The target is an endonuclease from Methylococcaceae.

Target sequence: MNWSVYIILCTDGSLYTGVTTDMSRRYQQHTQGKGAKYFYGRKPKELVFLENGHSKRTACQREAAIKKLPKLKKLELIDLAKPLEFK

Starting minibinder: MSVAERAEQLQESFLASIFSIVDAVFGSESEAEIREERARLDRLYDATRARGAGIDPRNQALFDFIDQTYDNLALNIEDRIEEVERRAAQ

The predicted pose of the binder on its target:
């Protein structure tokens, strides 16, 4: 169980949700233009949500659920998770 | 069925197929099988986009959902292919 669900805040204020087994490498790919096409016109600004410990299936289910949320609900989720995951 | 209900059913059908591809890709050690699933993902994406446009060509939220889900899985399949190739070279 080494899948992570993540949200990236972009420079235009938009939020990108994805899943990966290696968050550091995936984030680097996105910043270098080697990642998702979403970032071709939007630059990553900050990793704002990271939820570790998923299986591949639960990560994909969680990703889909988060993607369906209105932006305000995504921001609430980010705020609740914020304190220690990136230190 | 309403336009909104048809879009929701398309999303759920798309996700069911996505989860099937995920299970097949990450349950296989065969590069050939994984590449077959990668090609299946492209066909699923094209079909889903066409059906979404047929339901409501202005539903940007639906298209964003389809596009981002496709992009993320395509990246993770490429990672899986590299992993299997690396193991075969050892």
């Amino acid at each position: 169980m080494n899948w992570s669900v993540y949200i990236i805040l972009c420079t235009d204020g938009s939020l990108y949700t994805g899943v990966t087994t290696d968050m550091s490498r995936r984030y680097q790919q996105h910043t270098q233009g080697k990642g998702a096409k979403y970032f071709y016109g939007r630059k990553p600004k900050e990793l704002v949500f990271l939820e570790n410990g998923h299986s591949k299936r639960t990560a994909c289910q969680r990703e889909a659920a988060i993607k369906k949320l209105p932006k305000l609900k995504k921001l609430e989720l980010i705020d609740l998770a914020k304190p220690l995951e990136f230190k | 069925m309403s336009v909104a209900e048809r879009a929701e059913q398309l999303q759920e059908s798309f996700l069911a197929s996505i989860f099937s591809i995920v299970d097949a890709v990450f349950g296989s050690e065969s590069e050939a099988e994984i590449r077959e699933e990668r090609a299946r993902l492209d066909r699923l994406y094209d079909a889903t986009r066409a059906r979404g446009a047929g339901i409501d060509p202005r539903n940007q939220a639906l298209f964003d959902f389809i596009d981002q889900t496709y992009d993320n899985l395509a990246l993770n399949i490429e990672d899986r292919i590299e992993e299997v190739e690396r193991r075969a070279a050892q």

Every structure and every effect on binding described here is computed, not measured.

## Trial 1

Tighter or looser binding with isoleucine in place of the binder's Gln68 and tyrosine in place of Leu75?

Prediction: Much looser.

Both sit on helix 3. Ile68 lies against the target's Tyr16, Tyr38 and Lys67, but the backbone hydrogen bond to Lys67 disappears. Tyr75 leaves the target's Gly35 and Ala36 to hydrogen-bond with Gln29. Either edit could be responsible, and the starting design remains the template.

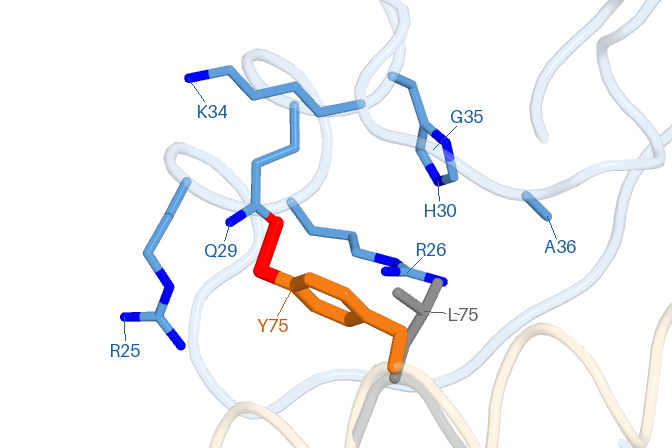
Tyrosine (orange) in place of Leu75 (gray), with target residues (blue) including Arg26, Gln29, Gly35 and Ala36. The close-ups each come from a single predicted structure, whose polar contacts are dashed; a bond that most other predictions lack is treated as absent in the text.

## Trial 2

Does binding survive serine in place of the binder's Asn72 and tryptophan in place of Asp79 intact?

Prediction: No, it weakens greatly.

The shorter Ser72 still bonds to the target's Glu63 but no longer reaches Gly18 or the Val19 backbone. Further along helix 3, Trp79 exchanges salt bridges with the target's Arg25 and Arg26 for contact with Asp22. Both losses plausibly matter, and neither edit is kept.

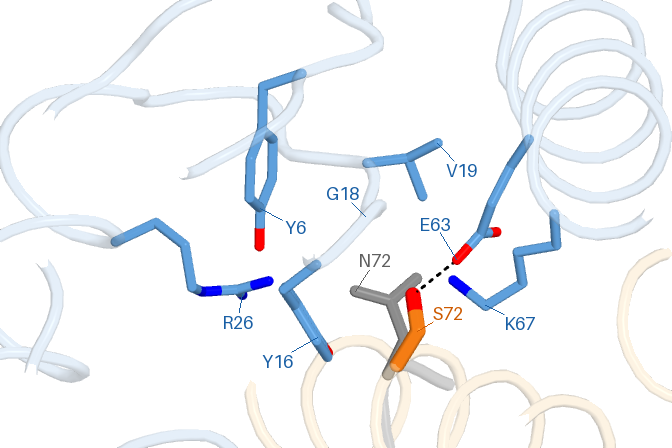
Serine in place of Asn72, with the target's Gly18, Val19 and Glu63.

## Trial 3

With aspartate in place of Asn72, does the binder hold the target more tightly than the template does?

Prediction: Yes, more tightly.

Asp72 preserves the contact with the target's Gly18 and the hydrogen bond to the Val19 backbone, and adds a bond to Tyr16. The target's Glu63, formerly a hydrogen-bond partner, is now a nearby like charge. The fit along the target strand apparently outweighs that repulsion. This variant becomes the template.

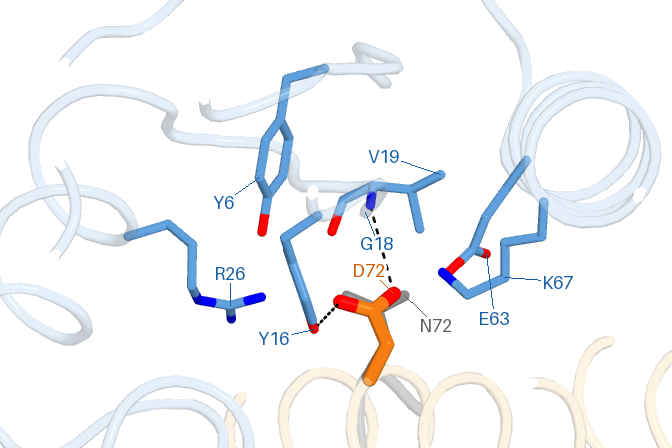
Aspartate in place of Asn72, with the target's Tyr16, Gly18, Val19 and Glu63.

## Trial 4

Is it correct that lysine in place of the binder's Ser20 outperforms the template in binding?

Prediction: Incorrect; performance is on par.

Neither side chain at this helix 1 position makes lasting contact with the target, so the added charge presumably finds no partner. Ser20 stays.

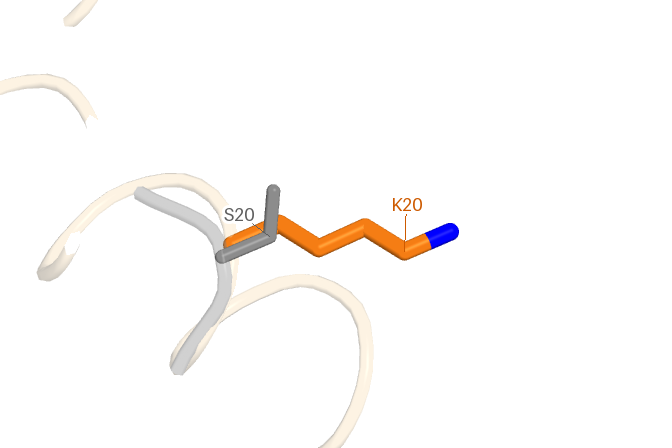
Lysine in place of Ser20, with no target residue near enough to draw.

## Trial 5

Could you tell me whether binding improves with glutamate in place of the binder's Phe19, glutamine in place of Asp72 and phenylalanine in place of Leu75?

Prediction: No, it declines sharply.

On helix 1, Phe19 covers the target's Arg57, Cys60 and Gln61, whereas Glu19 only grazes the last two. The longer Gln72 loses the hydrogen bonds to the target's Tyr16 and Val19, and Phe75 shifts from its Gly35 and Ala36 toward Gln29. The first two losses look likeliest to matter. The template stands.

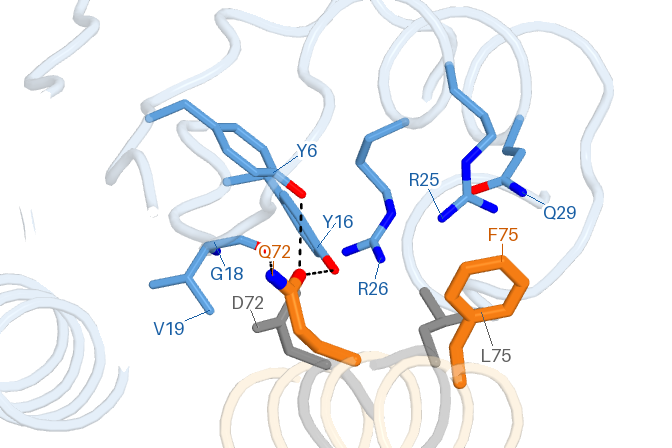
Glutamine in place of Asp72 and phenylalanine in place of Leu75, with the target's Tyr16, Val19, Arg26 and Gln29.

## Trial 6

Tighter or looser binding with serine in place of both Thr69 and Ala74 in the binder?

Prediction: Tighter.

Thr69 merely brushes the target's Lys67, while Ser69 hydrogen-bonds to it. Position 74, also on helix 3, stays clear of the target. Elsewhere, the binder's Tyr45 and Asp64 now meet the target's Lys37 and Tyr38, respectively. The new bond may help, though neither edit is tested alone. Both enter the template.

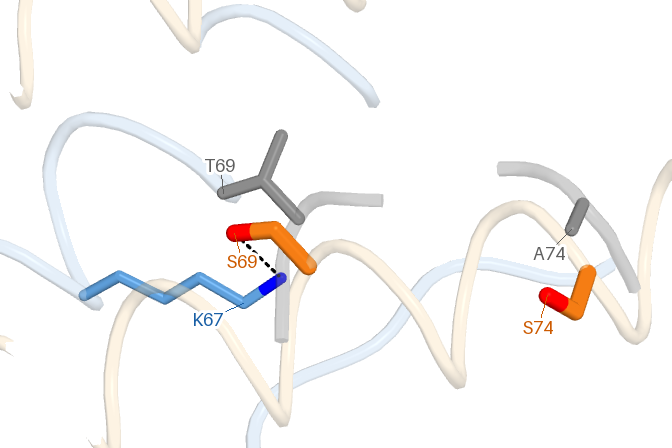
Serine in place of Thr69 and of Ala74, with the target's Lys67.

## Trial 7

Does binding survive proline in place of the binder's Phe26 intact?

Prediction: No, it weakens.

Phe26, on helix 1, rests against the target's Trp3 and Lys56, and proline reaches neither. The binder's Ser69 also loses its bond to the target's Lys67. Removing the aromatic ring probably costs useful nonpolar contact, and proline may disturb the helix. Phe26 stays.

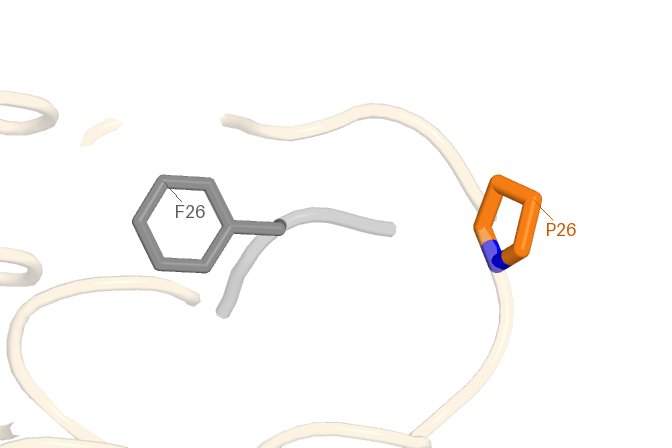
Proline in place of Phe26, with the old binder overlaid on the new pose and no target residue near enough to draw.

## Trial 8

With threonine in place of Phe65, asparagine in place of Asp72 and leucine in place of Asp79, does the binder hold more tightly than the template?

Prediction: No, far less tightly.

Thr65 still touches the target's Lys67. In the current template, however, both aspartates form salt bridges with the target's Arg26, and Asp79 also engages Arg25 and Gln29. Asn72 retains its bonds to the strand, but it and Leu79 are uncharged, which probably leaves the arginines poorly matched. Nothing is carried forward.

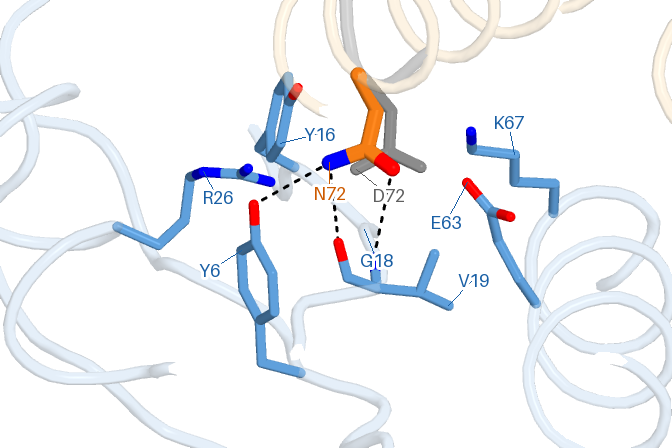
Asparagine in place of Asp72, with the target's Tyr16, Val19 and Arg26.

## Trial 9

Is it correct that the binder outperforms the template with isoleucine in place of Phe19, methionine in place of Phe65 and isoleucine in place of Leu75?

Prediction: Incorrect; it underperforms by a wide margin.

Ile19 moves from the target's Cys60 to Arg57. Met65 still meets the target's Lys67, and Ile75 its Arg26 and Lys34. Such small contact changes do not explain the drop, though hydrophobicity alone is evidently insufficient. The template is unchanged.

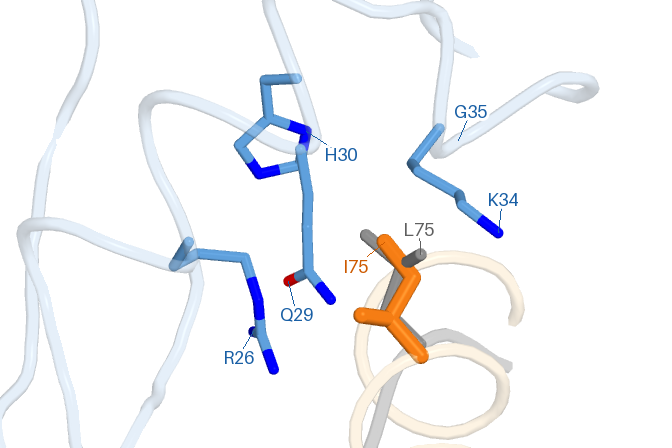
Isoleucine in place of Leu75, with the target's Arg26 and Lys34.

## Trial 10

Could you tell me whether binding improves with glutamate in place of both Ala4 and Arg40 in the binder, plus asparagine in place of Asp72?

Prediction: No, it declines.

Positions 4 and 40, on helices 1 and 2, lie outside the interface. Asn72 regains a hydrogen bond to the target's Glu63 but gives up the Tyr16 bond and the Arg26 salt bridge. This agrees with the advantage of aspartate in trial 3, although the glutamates may contribute. All three edits are dropped.

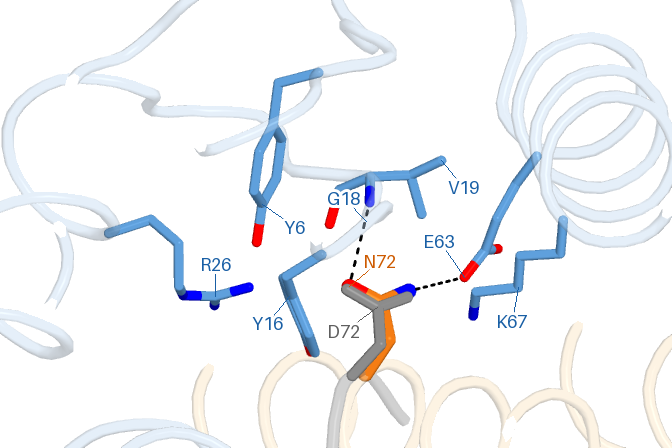
Asparagine in place of Asp72, with the target's Tyr16, Arg26 and Glu63.

## Trial 11

Tighter or looser binding with serine in place of the binder's Asp71, methionine in place of Asp72 and proline in place of Asn76?

Prediction: Much looser.

The variant cannot be placed reliably on the target, so its contacts are unknown. In the template, Asp71 bonds to the backbone of the target's Lys37 and Tyr38, while Asp72 and Asn76 both engage Val19 and Arg26. Stripping these polar groups and putting proline inside helix 3 probably undoes the core of the interface. The template stands.

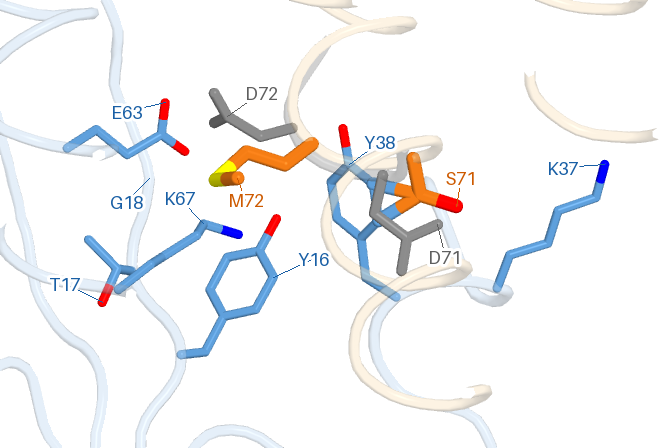
Methionine in place of Asp72 and serine in place of Asp71, with the target's Tyr16, Gly18, Lys37 and Tyr38.

## Trial 12

Does binding survive proline in place of the binder's Ser69 and tyrosine in place of Asp71 intact?

Prediction: No, it weakens greatly.

Pro69 touches the target's Lys67 without hydrogen-bonding to it. Tyr71 lies along the target loop from Ala36 to Tyr38 but loses aspartate's bonds to its backbone. A ring seems a poor substitute for that carboxylate, and proline may also strain helix 3. Neither edit is kept.

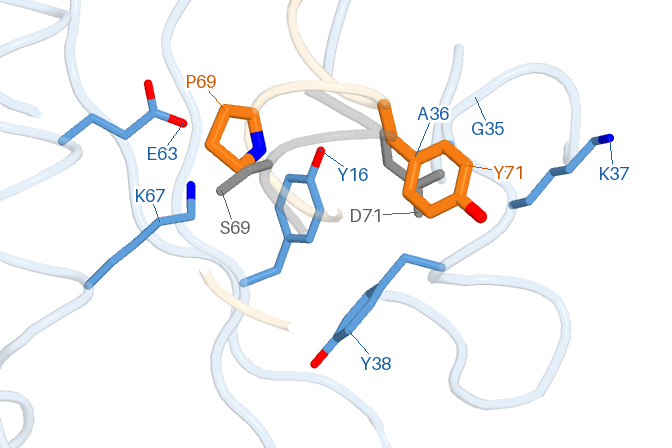
Tyrosine in place of Asp71 and proline in place of Ser69, with the target's Lys37, Tyr38 and Lys67.

## Trial 13

With arginine in place of Phe19 and threonine in place of Asp79, does the binder hold more tightly than the template?

Prediction: No, far less tightly.

Arg19 abandons the target's Cys60 and finds no lasting partner. Thr79 only skims the target's Arg25 and Arg26, losing the salt bridges and the hydrogen bond to Gln29. The cost probably comes from weakening both helix 1 and helix 3 at the interface. The template stays.

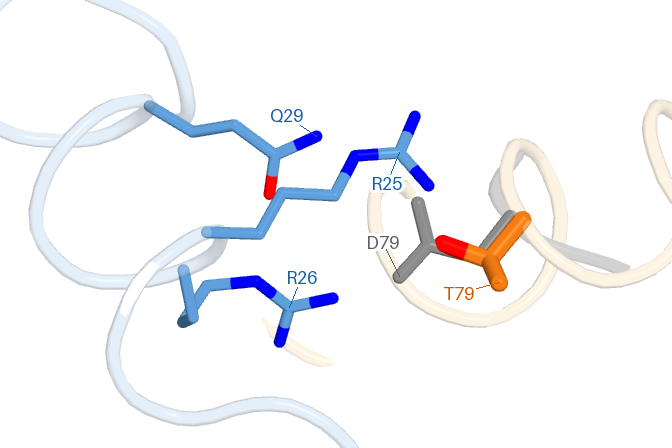
Threonine in place of Asp79, with the target's Arg25, Arg26 and Gln29.

## Trial 14

Is it correct that the binder outperforms the template with arginine in place of Gln68 and tryptophan in place of Asp71?

Prediction: Incorrect; it falls far short.

Gln68 now hydrogen-bonds to the target's Tyr38 and to the backbone of its Leu15 and Thr17. Of these bonds, Arg68 keeps only the one to Leu15. Trp71 leans on the target's Lys37 without bonding to the loop backbone. Both larger side chains seem ill-suited to this polar network, and both are discarded.

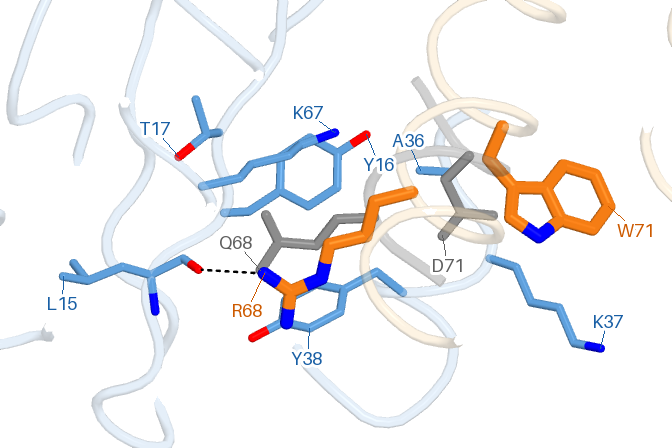
Arginine in place of Gln68 and tryptophan in place of Asp71, with the target's Leu15, Thr17, Lys37 and Tyr38.

## Trial 15

Could you tell me whether binding improves with methionine in place of the binder's Phe19, isoleucine in place of Phe26 and phenylalanine in place of Gln68?

Prediction: No, it declines sharply.

Met19 leaves the target's Cys60 and just grazes Gln61, while Ile26 keeps the target's Lys56 but loses Trp3. Phe68 nestles against the target's Tyr16, Tyr38 and Arg42, but its ring cannot reproduce glutamine's hydrogen bonds. Any of these losses could contribute. The template is unchanged.

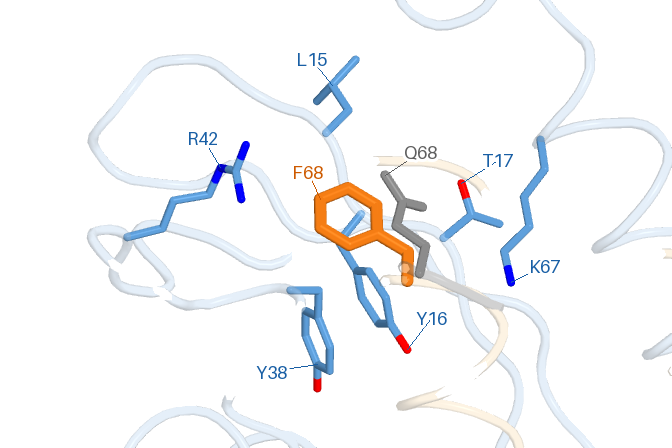
Phenylalanine in place of Gln68, with the target's Tyr16, Thr17, Tyr38 and Arg42.

## Trial 16

Tighter or looser binding with threonine in place of the binder's Leu15, glutamate in place of Asp71 and asparagine in place of Asp79?

Prediction: Much looser.

Thr15, on helix 1, scarcely reaches the target's Ala64, which leucine covers. Glu71 keeps the charge but loses the bonds to the target loop's backbone, suggesting that length matters. Asn79 keeps the shape and the bond to the target's Gln29 but loses the salt bridges, suggesting that charge matters there. None is adopted.

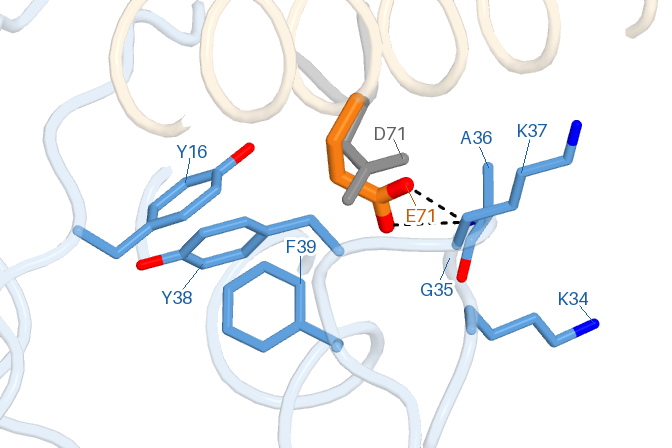
Glutamate in place of Asp71, with the target's Gly35, Ala36, Lys37 and Tyr38.

## Trial 17

Does binding survive arginine in place of the binder's Ser13, glutamine in place of Arg38 and histidine in place of Asn59 intact?

Prediction: Yes, and it improves.

These positions, in helix 1, helix 2 and a loop, make no lasting target contact before or after. The binder's Asp71, however, gains hydrogen bonds to the backbone of the target's Ala36 and Phe39. Any benefit is presumably indirect and cannot be assigned to one edit. All three join the template.

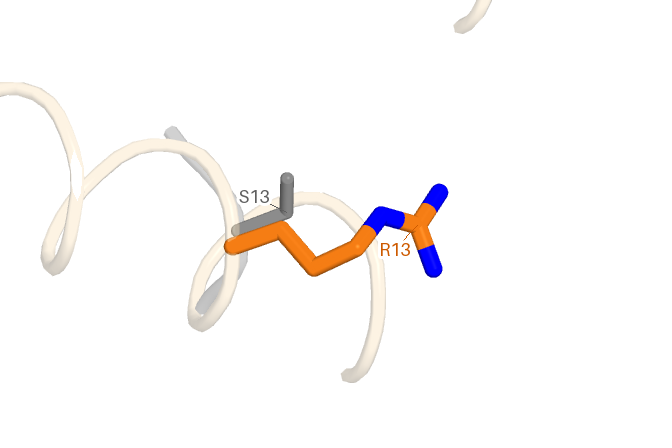
Arginine in place of Ser13, with no target residue near enough to draw.

## Trial 18

With lysine in place of Leu15, tryptophan in place of Tyr70 and phenylalanine in place of Leu75, does the binder hold more tightly than the template?

Prediction: No, about as tightly.

Lys15 still lies against the target's Ala64. Trp70 adds the target's Ala36 to its Lys37 contact, and Phe75 spreads onto the target's His30, Gly35 and Phe39. These sites seem to accommodate large side chains, although gains and losses could cancel. The template stays.

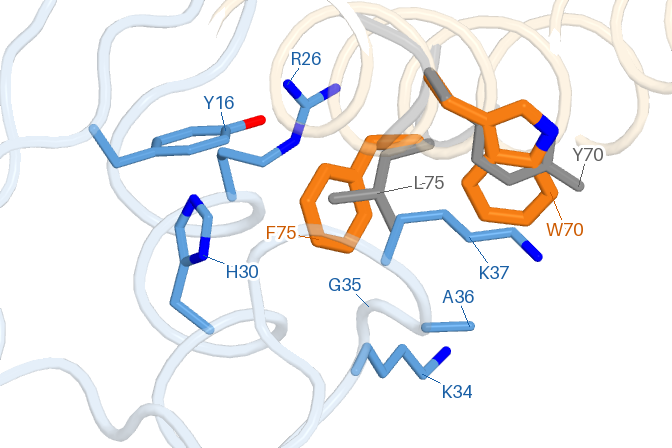
Phenylalanine in place of Leu75 and tryptophan in place of Tyr70, with the target's His30, Gly35, Ala36 and Lys37.

## What this target wants

The best design comes from trial 17 and carries Arg13, Gln38, His59, Ser69, Asp72 and Ser74. It is predicted to bind far better than the starting design, with a confidently modelled interface.

Final sequence: MSVAERAEQLQERFLASIFSIVDAVFGSESEAEIREEQARLDRLYDATRARGAGIDPRHQALFDFIDQSYDDLSLNIEDRIEEVERRAAQ

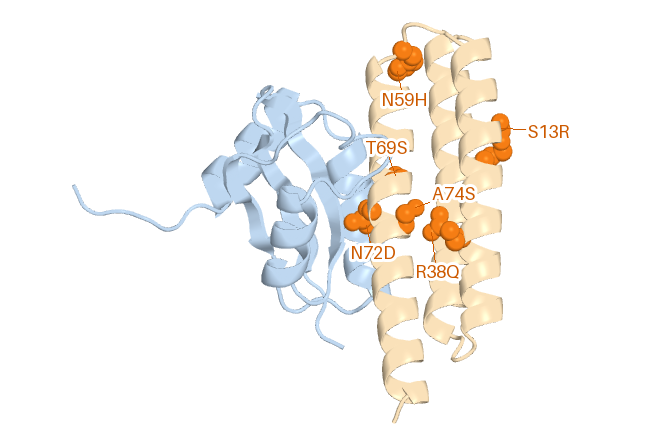
The final complex, with the target pale blue, the binder pale orange and side chains that differ from the start as orange spheres.

The predictions favor short polar and acidic side chains along binder helix 3. Asp72, the only improvement tested alone, joins Asn76 in engaging the target's Val19 backbone and Arg26. Asp71 grips the target backbone from Ala36 to Phe39, and Asp79 pairs with the target's Arg25 and Arg26. Gln68 bonds to the target's strand, and Ser69 to its Lys67.

On binder helix 1, the predictions favor aromatic rings: Phe19 against the target's Cys60, and Phe26 against its Trp3 and Lys56. Binder positions 15, 70 and 75 appear to tolerate some large alternatives, without a net gain.

They argue against neutralizing or enlarging the key aspartates, replacing Gln68 or those phenylalanines, and putting proline in the contacting helices. Most of this evidence comes from combined edits, so the overall pattern is firmer than the verdict on any one position.